Student: One leucine on this target is touched by all three CDR loops of a nanobody, so I want to start there. The target is the reductase component of 4-nitrophenol 4-monooxygenase/4-nitrocatechol 2-monooxygenase from Actinomycetes, perhaps only one domain of it.
Target sequence: MVDEQAFRDLMAGVCAPVTIVTTSADGPHGTTVSAFASLSLRPPMVTVALDRSSGLLARILRTGRFGVNILGSGQAETALAFARRGDRFASVAWYTDQGLPRLAEAPGFLACDLARPVDGGDHLLLLGTVRAVRSRTAAPLVYGNRIFGTHSGFADRPRRPIDDLISACSR
Starting nanobody: EVKLVESGGGLVQPGGSLRLSCAASGSIPGPFIMGWYRQTPGKQRDLVADIISNGRAKYGDSVKGRFTISRDNTKNTVYLQMNSLKPEDTAVYYCYGELTERNKYWGQGTQVTVSS

Structure prediction before any mutation:
């Protein structure tokens, strides 16, 4: 048996992207999700995992569609707001794109059709077929060790040849 | 637990039409995939049509162009409009629902008979 605390401690150190997953079901709905990954190029697909008890999950299963808003490094407060109950959309600029709520300041957005929900223990893994991509260059928001940050290639630091070489080699 | 209740089967002459409906009740939201399979005696159930919550539909080859599946997500109800019916469409039609590979549901079936 795997010790639950040992598992949680390890995973706390694993860095993840930060997204707001959205759908439109009699108004906008959204929740902060770090369990996001690309899945396929042909066809273009992504995955998001949502807790089985999530109200957003129930709405996505009904609508069959979801948006993924990929947050930039300055959007930690947005990520916190969408992780909590409240009037999340009242405090951010957003609009409809491809019939889905899109956060105006998020540097990335994917419009997805739900292709398949897959059992994943206490979560469902949603396979999404990507129908539209919107993007601009920006430092990403990353969550790891229970703090928000960004990718080391975007971190604000003095530029020196040794630092850049070390960053390149770590890939 | 999801329960599926079919209606609309019956006897019809070749070239005629029928409309089947199936309502899902129980857990909310309803199944992600809803649709219809049909079975003749001694054969496996074959896909007639299915539809996912966003409205994308899939049809068996023998019914394309003649049958139309539609879905009302607010009522968790799926409909099958069957036009230009042929004797070979005679079968028991089963409503089908699926949330995941582990959560599949079947109705009790409704007889459709196309008599020449």
């Amino acid at each position: 048996m795997v010790d639950e605390q040992a598992f949680r401690d390890l995973m706390a150190g694993v860095c993840a992207p930060v997204t707001i997953v959205t759908t439109s079901a009699d108004g906008p709905h959204g929740t902060t999700v770090s369990a996001f990954a690309s899945l396929s190029l042909r066809p273009p697909m992504v995955t998001v995992a949502l807790d089985r008890s999530s109200g957003l999950l129930a709405r996505i299963l009904r609508t069959g569609r979801f948006g993924v808003n990929i947050l930039g490094s300055g959007q930690a407060e947005t990520a916190l707001a969408f992780a909590r109950r409240g009037d999340r959309f009242a405090s951010v600029a957003w609009y409809t794109d491809q019939g889905l709520p899109r956060l105006a300041e998020a540097p990335g957005f994917l419009a997805c059709d739900l292709a398949r929900p897959v059992d994943g223990g206490d979560h469902l893994l949603l396979l999404g077929t990507v129908r539209a991509v919107r993007s601009r260059t920006a430092a990403p928001l990353v969550y790891g060790n229970r703090i928000f940050g960004t990718h080391s290639g975007f971190a604000d630091r003095p530029r020196r040849p040794i630092d850049d070489l070390i960053s390149a080699c770590s890939r | 637990e999801v329960k599926l209740v079919e209606s609309g089967g019956g006897l019809v002459q070749p070239g005629g039409s029928l409309r089947l409906s199936c309502a899902a009740s129980g857990s909310i939201p309803g199944p992600f995939i809803m649709g219809w399979y049909r079975q003749t005696p001694g054969k496996q159930r074959d896909l007639v049509a299915d539809i996912i919550s966003n409205g994308r539909a899939k049809y068996g080859d023998s019914v394309k162009g003649r049958f139309t599946i539609s879905r009302d997500n607010t009522k968790n109800t799926v409909y099958l409009q069957m036009n230009s019916l042929k004797p070979e469409d005679t079968a028991v039609y089963y409503c089908y629902g699926e949330l995941t590979e582990r959560n599949k549901y079947w109705g009790q079936g409704t007889q459709v008979t196309v008599s020449s």
Which leucine is it, and what surrounds it?

Tutor: It is the target's L61, on a helix. In the starting model the binder's P29 (CDR1) and L99 (CDR3) rest against it, and S53 (CDR2) hydrogen-bonds to its backbone. Beyond it lies a strand running from the target's D113 to D119, where the binder's F32 covers L114 and P117 and its T100 reaches D119. Residues are numbered sequentially along each chain. Every structure and outcome we discuss is computed, a model's interface score rather than a laboratory measurement, so real binding remains unknown.

Student: Let's begin in CDR3. Were the binder to carry T100→I, how would it fare against the target relative to the incumbent, which for now is the starting design?

Tutor: T100 lies against the target's P117, V118 and D119 and hydrogen-bonds to D119. The mutant is predicted to be far worse than the incumbent, which stays. The model offers no trustworthy placement for I100, so its new contacts can't be read. A likely factor is that isoleucine has no hydroxyl with which to keep the bond to D119.

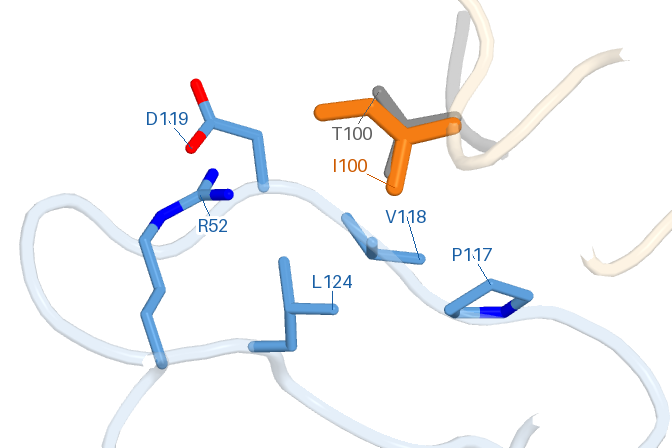
Close-up of T100→I, with the old side chain in gray, the new one in orange and the target's R52, P117, V118, D119 and L124 in blue. Throughout, dashed lines are the polar contacts of just the one model drawn; the text follows the consensus of the predictions, so the two can differ.

Student: What about a residue that keeps the hydroxyl? Predict the direction in which T100→S + N103→L shifts affinity.

Tutor: The old T100 has the contacts just described, while N103, also in CDR3, only brushes the target's D119. The predicted direction is sharply downward, and the incumbent stays. Neither new side chain is placed with confidence. Serine lacks threonine's methyl group, which may cost some contact, but the two mutations came together and the blame can't be divided.

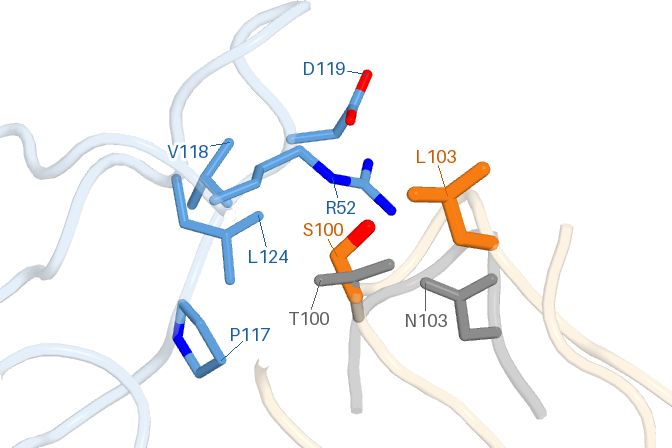
Close-up of T100→S from the mutant that also carries N103→L, with the target's R52, P117, V118, D119 and L124.

Student: Now CDR1. Does I28→P raise, lower or preserve binding?

Tutor: I28 has no steady contact with the target. The mutation is predicted to raise binding, so the P28 design becomes the incumbent. Yet P28 touches nothing on the target either, and its neighbor P29 even loses its contact with the target's A58. The contacts don't explain the gain; perhaps proline, a rigid residue, steadies the loop.

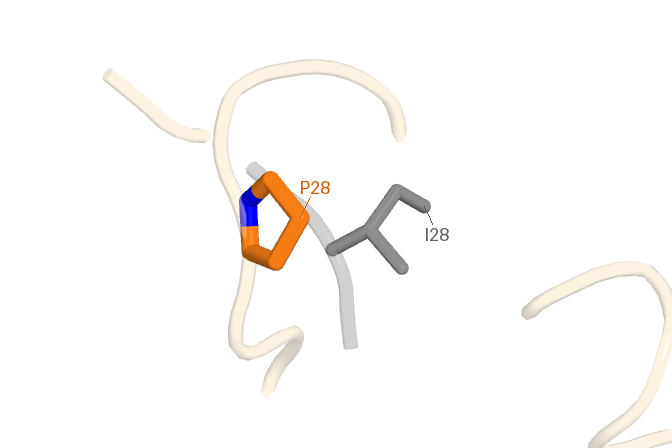
Close-up of I28→P, where no target residue is close enough to be drawn.

Student: On to CDR2. Does I52→W disrupt the binder's association with the target?

Tutor: I52 grazes the target's L114. Yes, the model expects some disruption: this mutant ranks worse, and the incumbent stays. That happens despite new contacts. W52 settles on the target's A115, F32 reaches L61, and N54 gains a hydrogen bond to the backbone of L114. Tryptophan's bulk may simply be too much here, at a cost the contact list doesn't show.

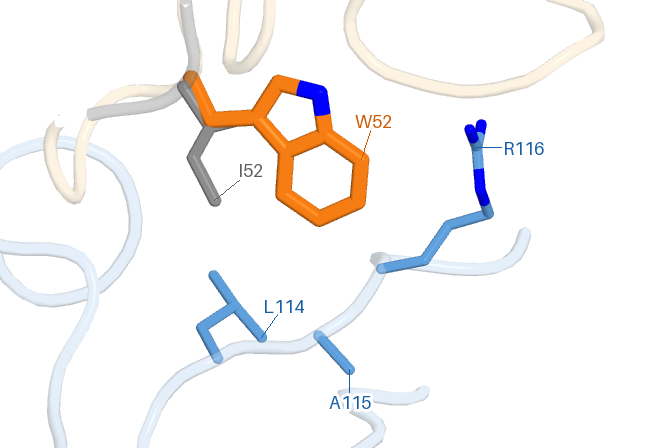
Close-up of I52→W beside the target's L114, A115 and R116.

Student: Does S53→T + N103→Y weaken or strengthen the association?

Tutor: In the incumbent, S53 hydrogen-bonds to the backbone of the target's L61 and G64 and lies against R62. N103 lightly touches R52 and D119. The mutant is predicted to bind more weakly, so the incumbent stays. T53 keeps the bond to L61 but loses the one to G64, and N54 loses its contact with G64 as well. Y103, meanwhile, makes fuller contact with R52 and D119. The extra methyl on T53 may crowd a tight spot, though the paired mutations leave that open.

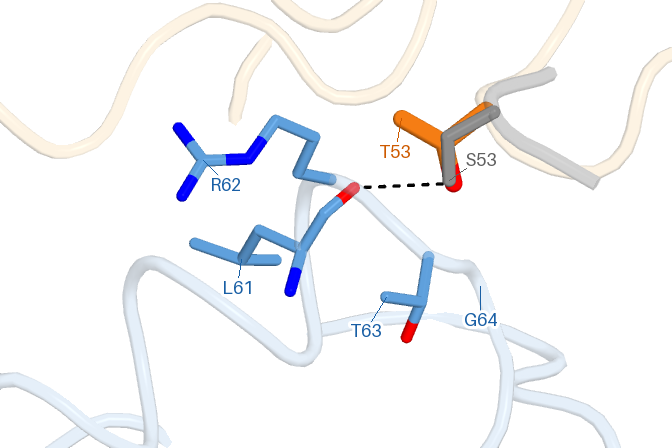
Close-up of S53→T from the mutant that also carries N103→Y, with the target's L61, R62, T63 and G64.

Student: Back to position 52 with a smaller residue. How would I52→T fare relative to the incumbent?

Tutor: I52 still only grazes L114. The mutant is predicted to be better, and it becomes the incumbent. T52 itself has no steady contact with the target. The changes are next door: N54 now hydrogen-bonds to the backbone of the target's G64 and L114, and P29 is back against A58. A smaller, more polar side chain may let the loop settle closer, which would also fit tryptophan's poor showing.

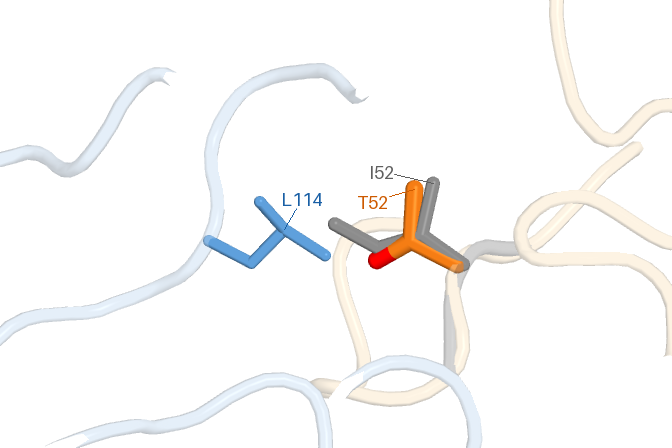
Close-up of I52→T near the target's L114.

Student: Then N54 matters more now. In which direction does N54→F + E98→D shift affinity?

Tutor: N54 holds those two backbone bonds and sits against G64, while E98 in CDR3 has no steady contact. The prediction is a large drop, and the incumbent stays. F54 rests on the target's T63 and G64 but can't replace the hydrogen bonds, since its side chain is purely hydrophobic. That loss is a plausible cause. D98 does form a salt bridge with the target's R116, evidently not enough to compensate. With two mutations at once, the split remains uncertain.

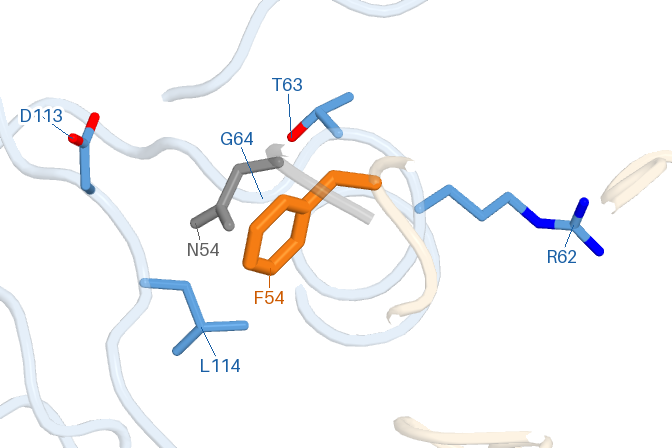
Close-up of N54→F from the mutant that also carries E98→D, with the target's R62, T63, G64, D113 and L114.

Student: P29 faces a greasy patch, so leucine seems a natural thing to ask about. Does P29→L raise, lower or preserve binding?

Tutor: P29 rests against the target's A58 and L61. The mutation is predicted to lower binding by a wide margin, and the incumbent stays. The model can't place L29 confidently, so there are no new contacts to interpret. Leucine is hydrophobic enough for the patch; one possibility is that the loop misses proline's stiffness.

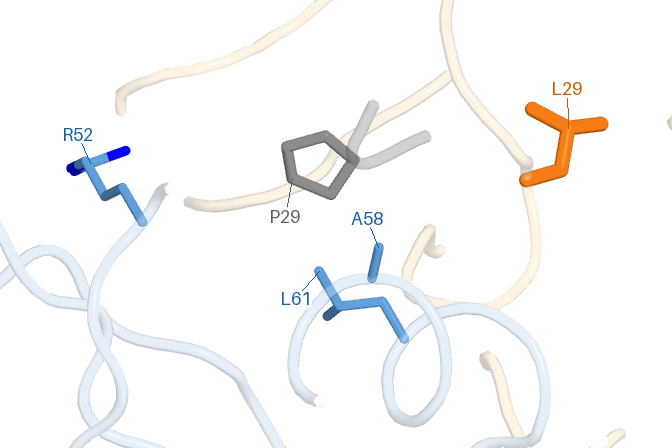
Close-up of P29→L, laid onto the earlier design's pose, near the target's R52, A58 and L61.

Student: And L99, which shares L61? Does L99→F disrupt the association?

Tutor: L99 sits between CDR3 and the target's L61 and L124. Yes, the predicted disruption is severe, and the incumbent stays. F99 gets no reliable placement. Both residues are hydrophobic, so size and shape are the likelier problem: the broader aromatic ring may not fit where leucine does.

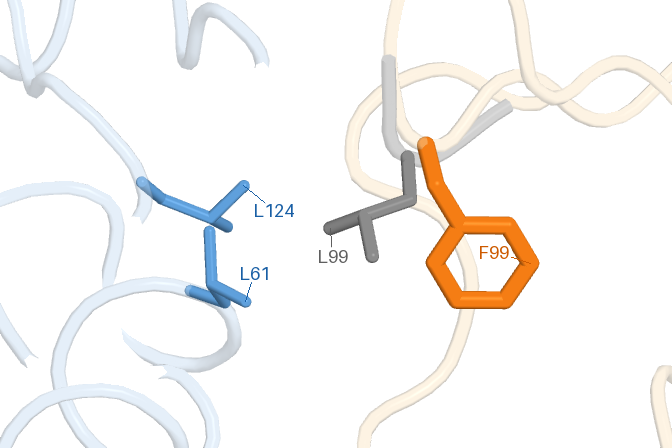
Close-up of L99→F with the target's L61 and L124.

Student: Position 29 again, now with a charge. Does P29→D weaken or strengthen the association?

Tutor: The incumbent's P29 still touches A58 and L61. The model expects the mutant to bind more weakly, so the incumbent stays. D29 keeps contact with A58 but loses L61. A negative charge gains little beside such hydrophobic side chains, which probably accounts for the result.

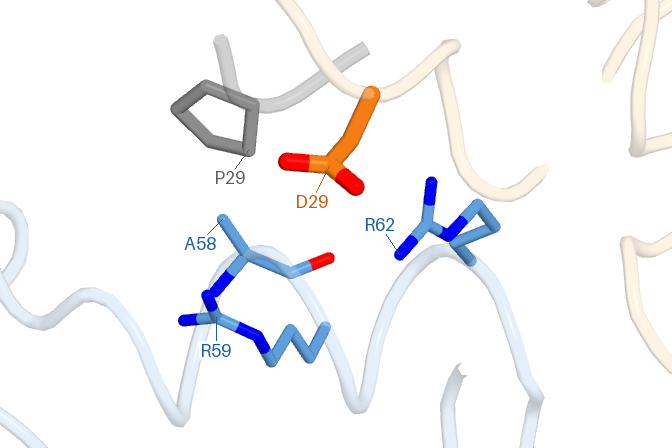
Close-up of P29→D, with the old binder laid onto the new pose and the target's A58, R59 and R62 drawn.

Student: How would P29→L + G30→P fare relative to the incumbent?

Tutor: P29 has the same two contacts, and G30 only skims L61. This mutant is predicted to be better, and it becomes the incumbent. L29 now reaches the target's R52, L57, A58 and L61, while P30 covers A58, L61 and R62. Since L29 alone was predicted to do badly, its benefit seems to depend on P30, perhaps because proline restrains the loop. G30→P was never tried alone, so its own share is unknown.

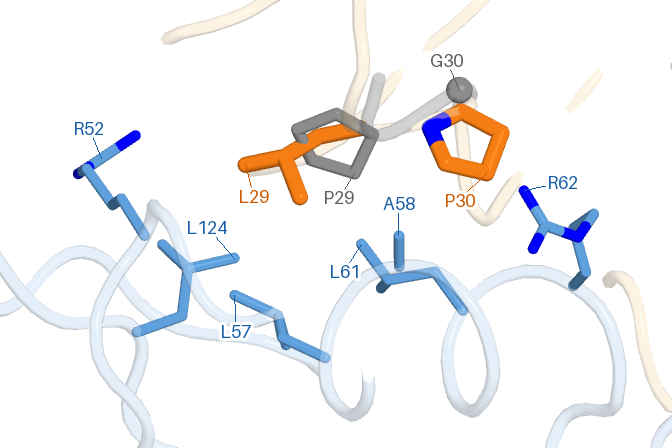
Close-up of P29→L + G30→P with the target's R52, L57, A58, L61, R62 and L124.

Student: Next, a near twin of asparagine. In which direction does N54→D shift affinity?

Tutor: N54 still hydrogen-bonds to the backbone of G64 and L114 and touches G64. The predicted direction is downward, and the incumbent stays. D54 remains against G64 but loses both bonds, and its negative charge lies close to the target's D113. Repulsion between like charges is a reasonable explanation. L29 also loses R52, and F32 loses A115.

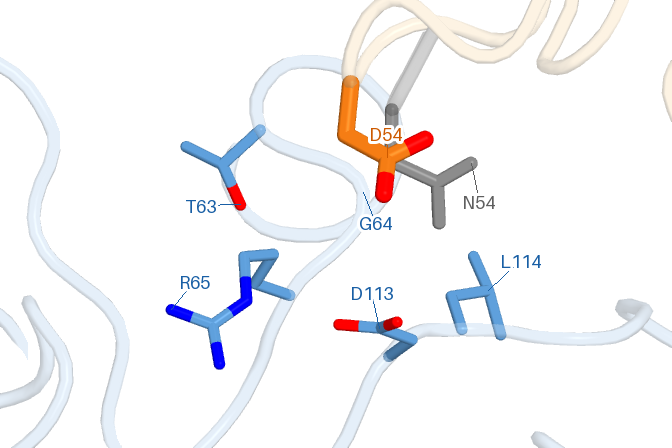
Close-up of N54→D with the target's T63, G64, R65, D113 and L114.

Student: Does S53→Y + N103→E raise, lower or preserve binding?

Tutor: S53 bonds to the backbone of L61 and G64 and lies against R62; N103 just touches R52 and D119. Binding is predicted to fall steeply, and the incumbent stays. Y53 gives up both bonds and leans on T63 and G64 instead. E103 gains a salt bridge with the target's R52 but sits near the like-charged D119. P30 also loses A58 and R62, and N54 loses its bond to G64. Tyrosine's size may push the loop out of place, but the pair can't be separated.

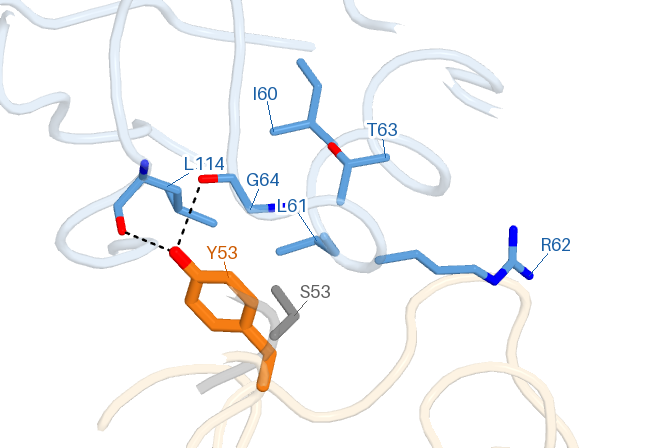
Close-up of S53→Y from the mutant that also carries N103→E, with the target's I60, L61, R62, T63, G64 and L114.

Student: F32 covers the strand. Does F32→Y, which only adds a hydroxyl, disrupt the association?

Tutor: F32 lies over the target's L114, A115 and P117. Yes, somewhat: the mutant is predicted to be worse, and the incumbent stays. Y32 keeps all three contacts and adds hydrogen bonds to the backbone of L114 and A115, while S53 loses its bond to G64. On balance the contacts don't explain the decline.

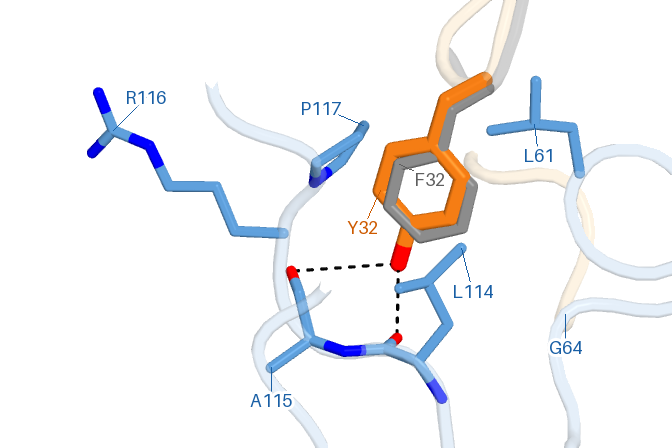
Close-up of F32→Y with the target's L61, G64, L114, A115, R116 and P117.

Student: Does R56→L + L99→F weaken or strengthen the association?

Tutor: R56 paired with the target's D113 in the starting model but has no steady contact in the incumbent. L99 still rests on L61 and L124. The mutant is predicted to bind far more weakly, and the incumbent stays. Neither new side chain is placed with confidence. The poor result for L99→F alone makes phenylalanine's bulk a likely contributor; what R56→L adds is unknown.

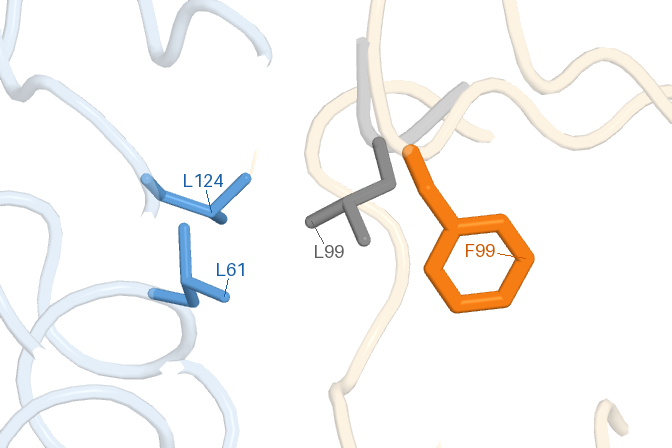
Close-up of L99→F from the mutant that also carries R56→L, with the target's L61 and L124.

Student: So which design comes out on top?

Tutor: The one carrying I28→P, I52→T and P29→L + G30→P, predicted to be far better than the starting design.
Final design: EVKLVESGGGLVQPGGSLRLSCAASGSPLPPFIMGWYRQTPGKQRDLVADITSNGRAKYGDSVKGRFTISRDNTKNTVYLQMNSLKPEDTAVYYCYGELTERNKYWGQGTQVTVSS

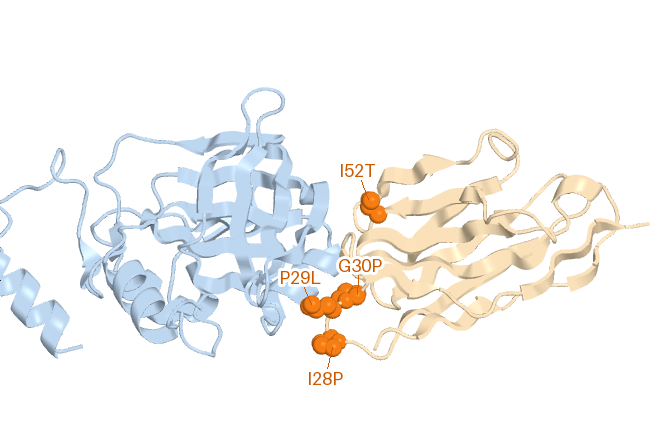
The whole final complex, with the target in pale blue, the binder in pale orange and the side chains that differ from the start as orange spheres.

Student: What does this target want from a binder, then?

Tutor: The predictions favor a hydrophobic CDR1 against the helix around L57, A58 and L61. Leucine at 29 works there when proline follows at 30, but not alone, and aspartate does poorly. L99 serves the same patch, where phenylalanine looks too big.

CDR2 needs small, polar residues. N54 should stay an uncharged hydrogen-bonder to the backbone of G64 and L114; aspartate brings a charge near D113. S53 looks best left small, though both alternatives came with changes at 103. At 52, threonine is favored over isoleucine, and tryptophan is not.

On the strand, F32 is preferred to tyrosine, and T100 suits D119 and its neighbors better than isoleucine; the case against serine is less certain. R102, oppositely charged to D119, and N73, bonded to the backbone of R62, are contacts worth keeping, though neither was varied.

Above all, avoid bulk in tight places and negative charge beside D113, and don't count contacts alone: several mutants gained some and were still predicted to bind less well.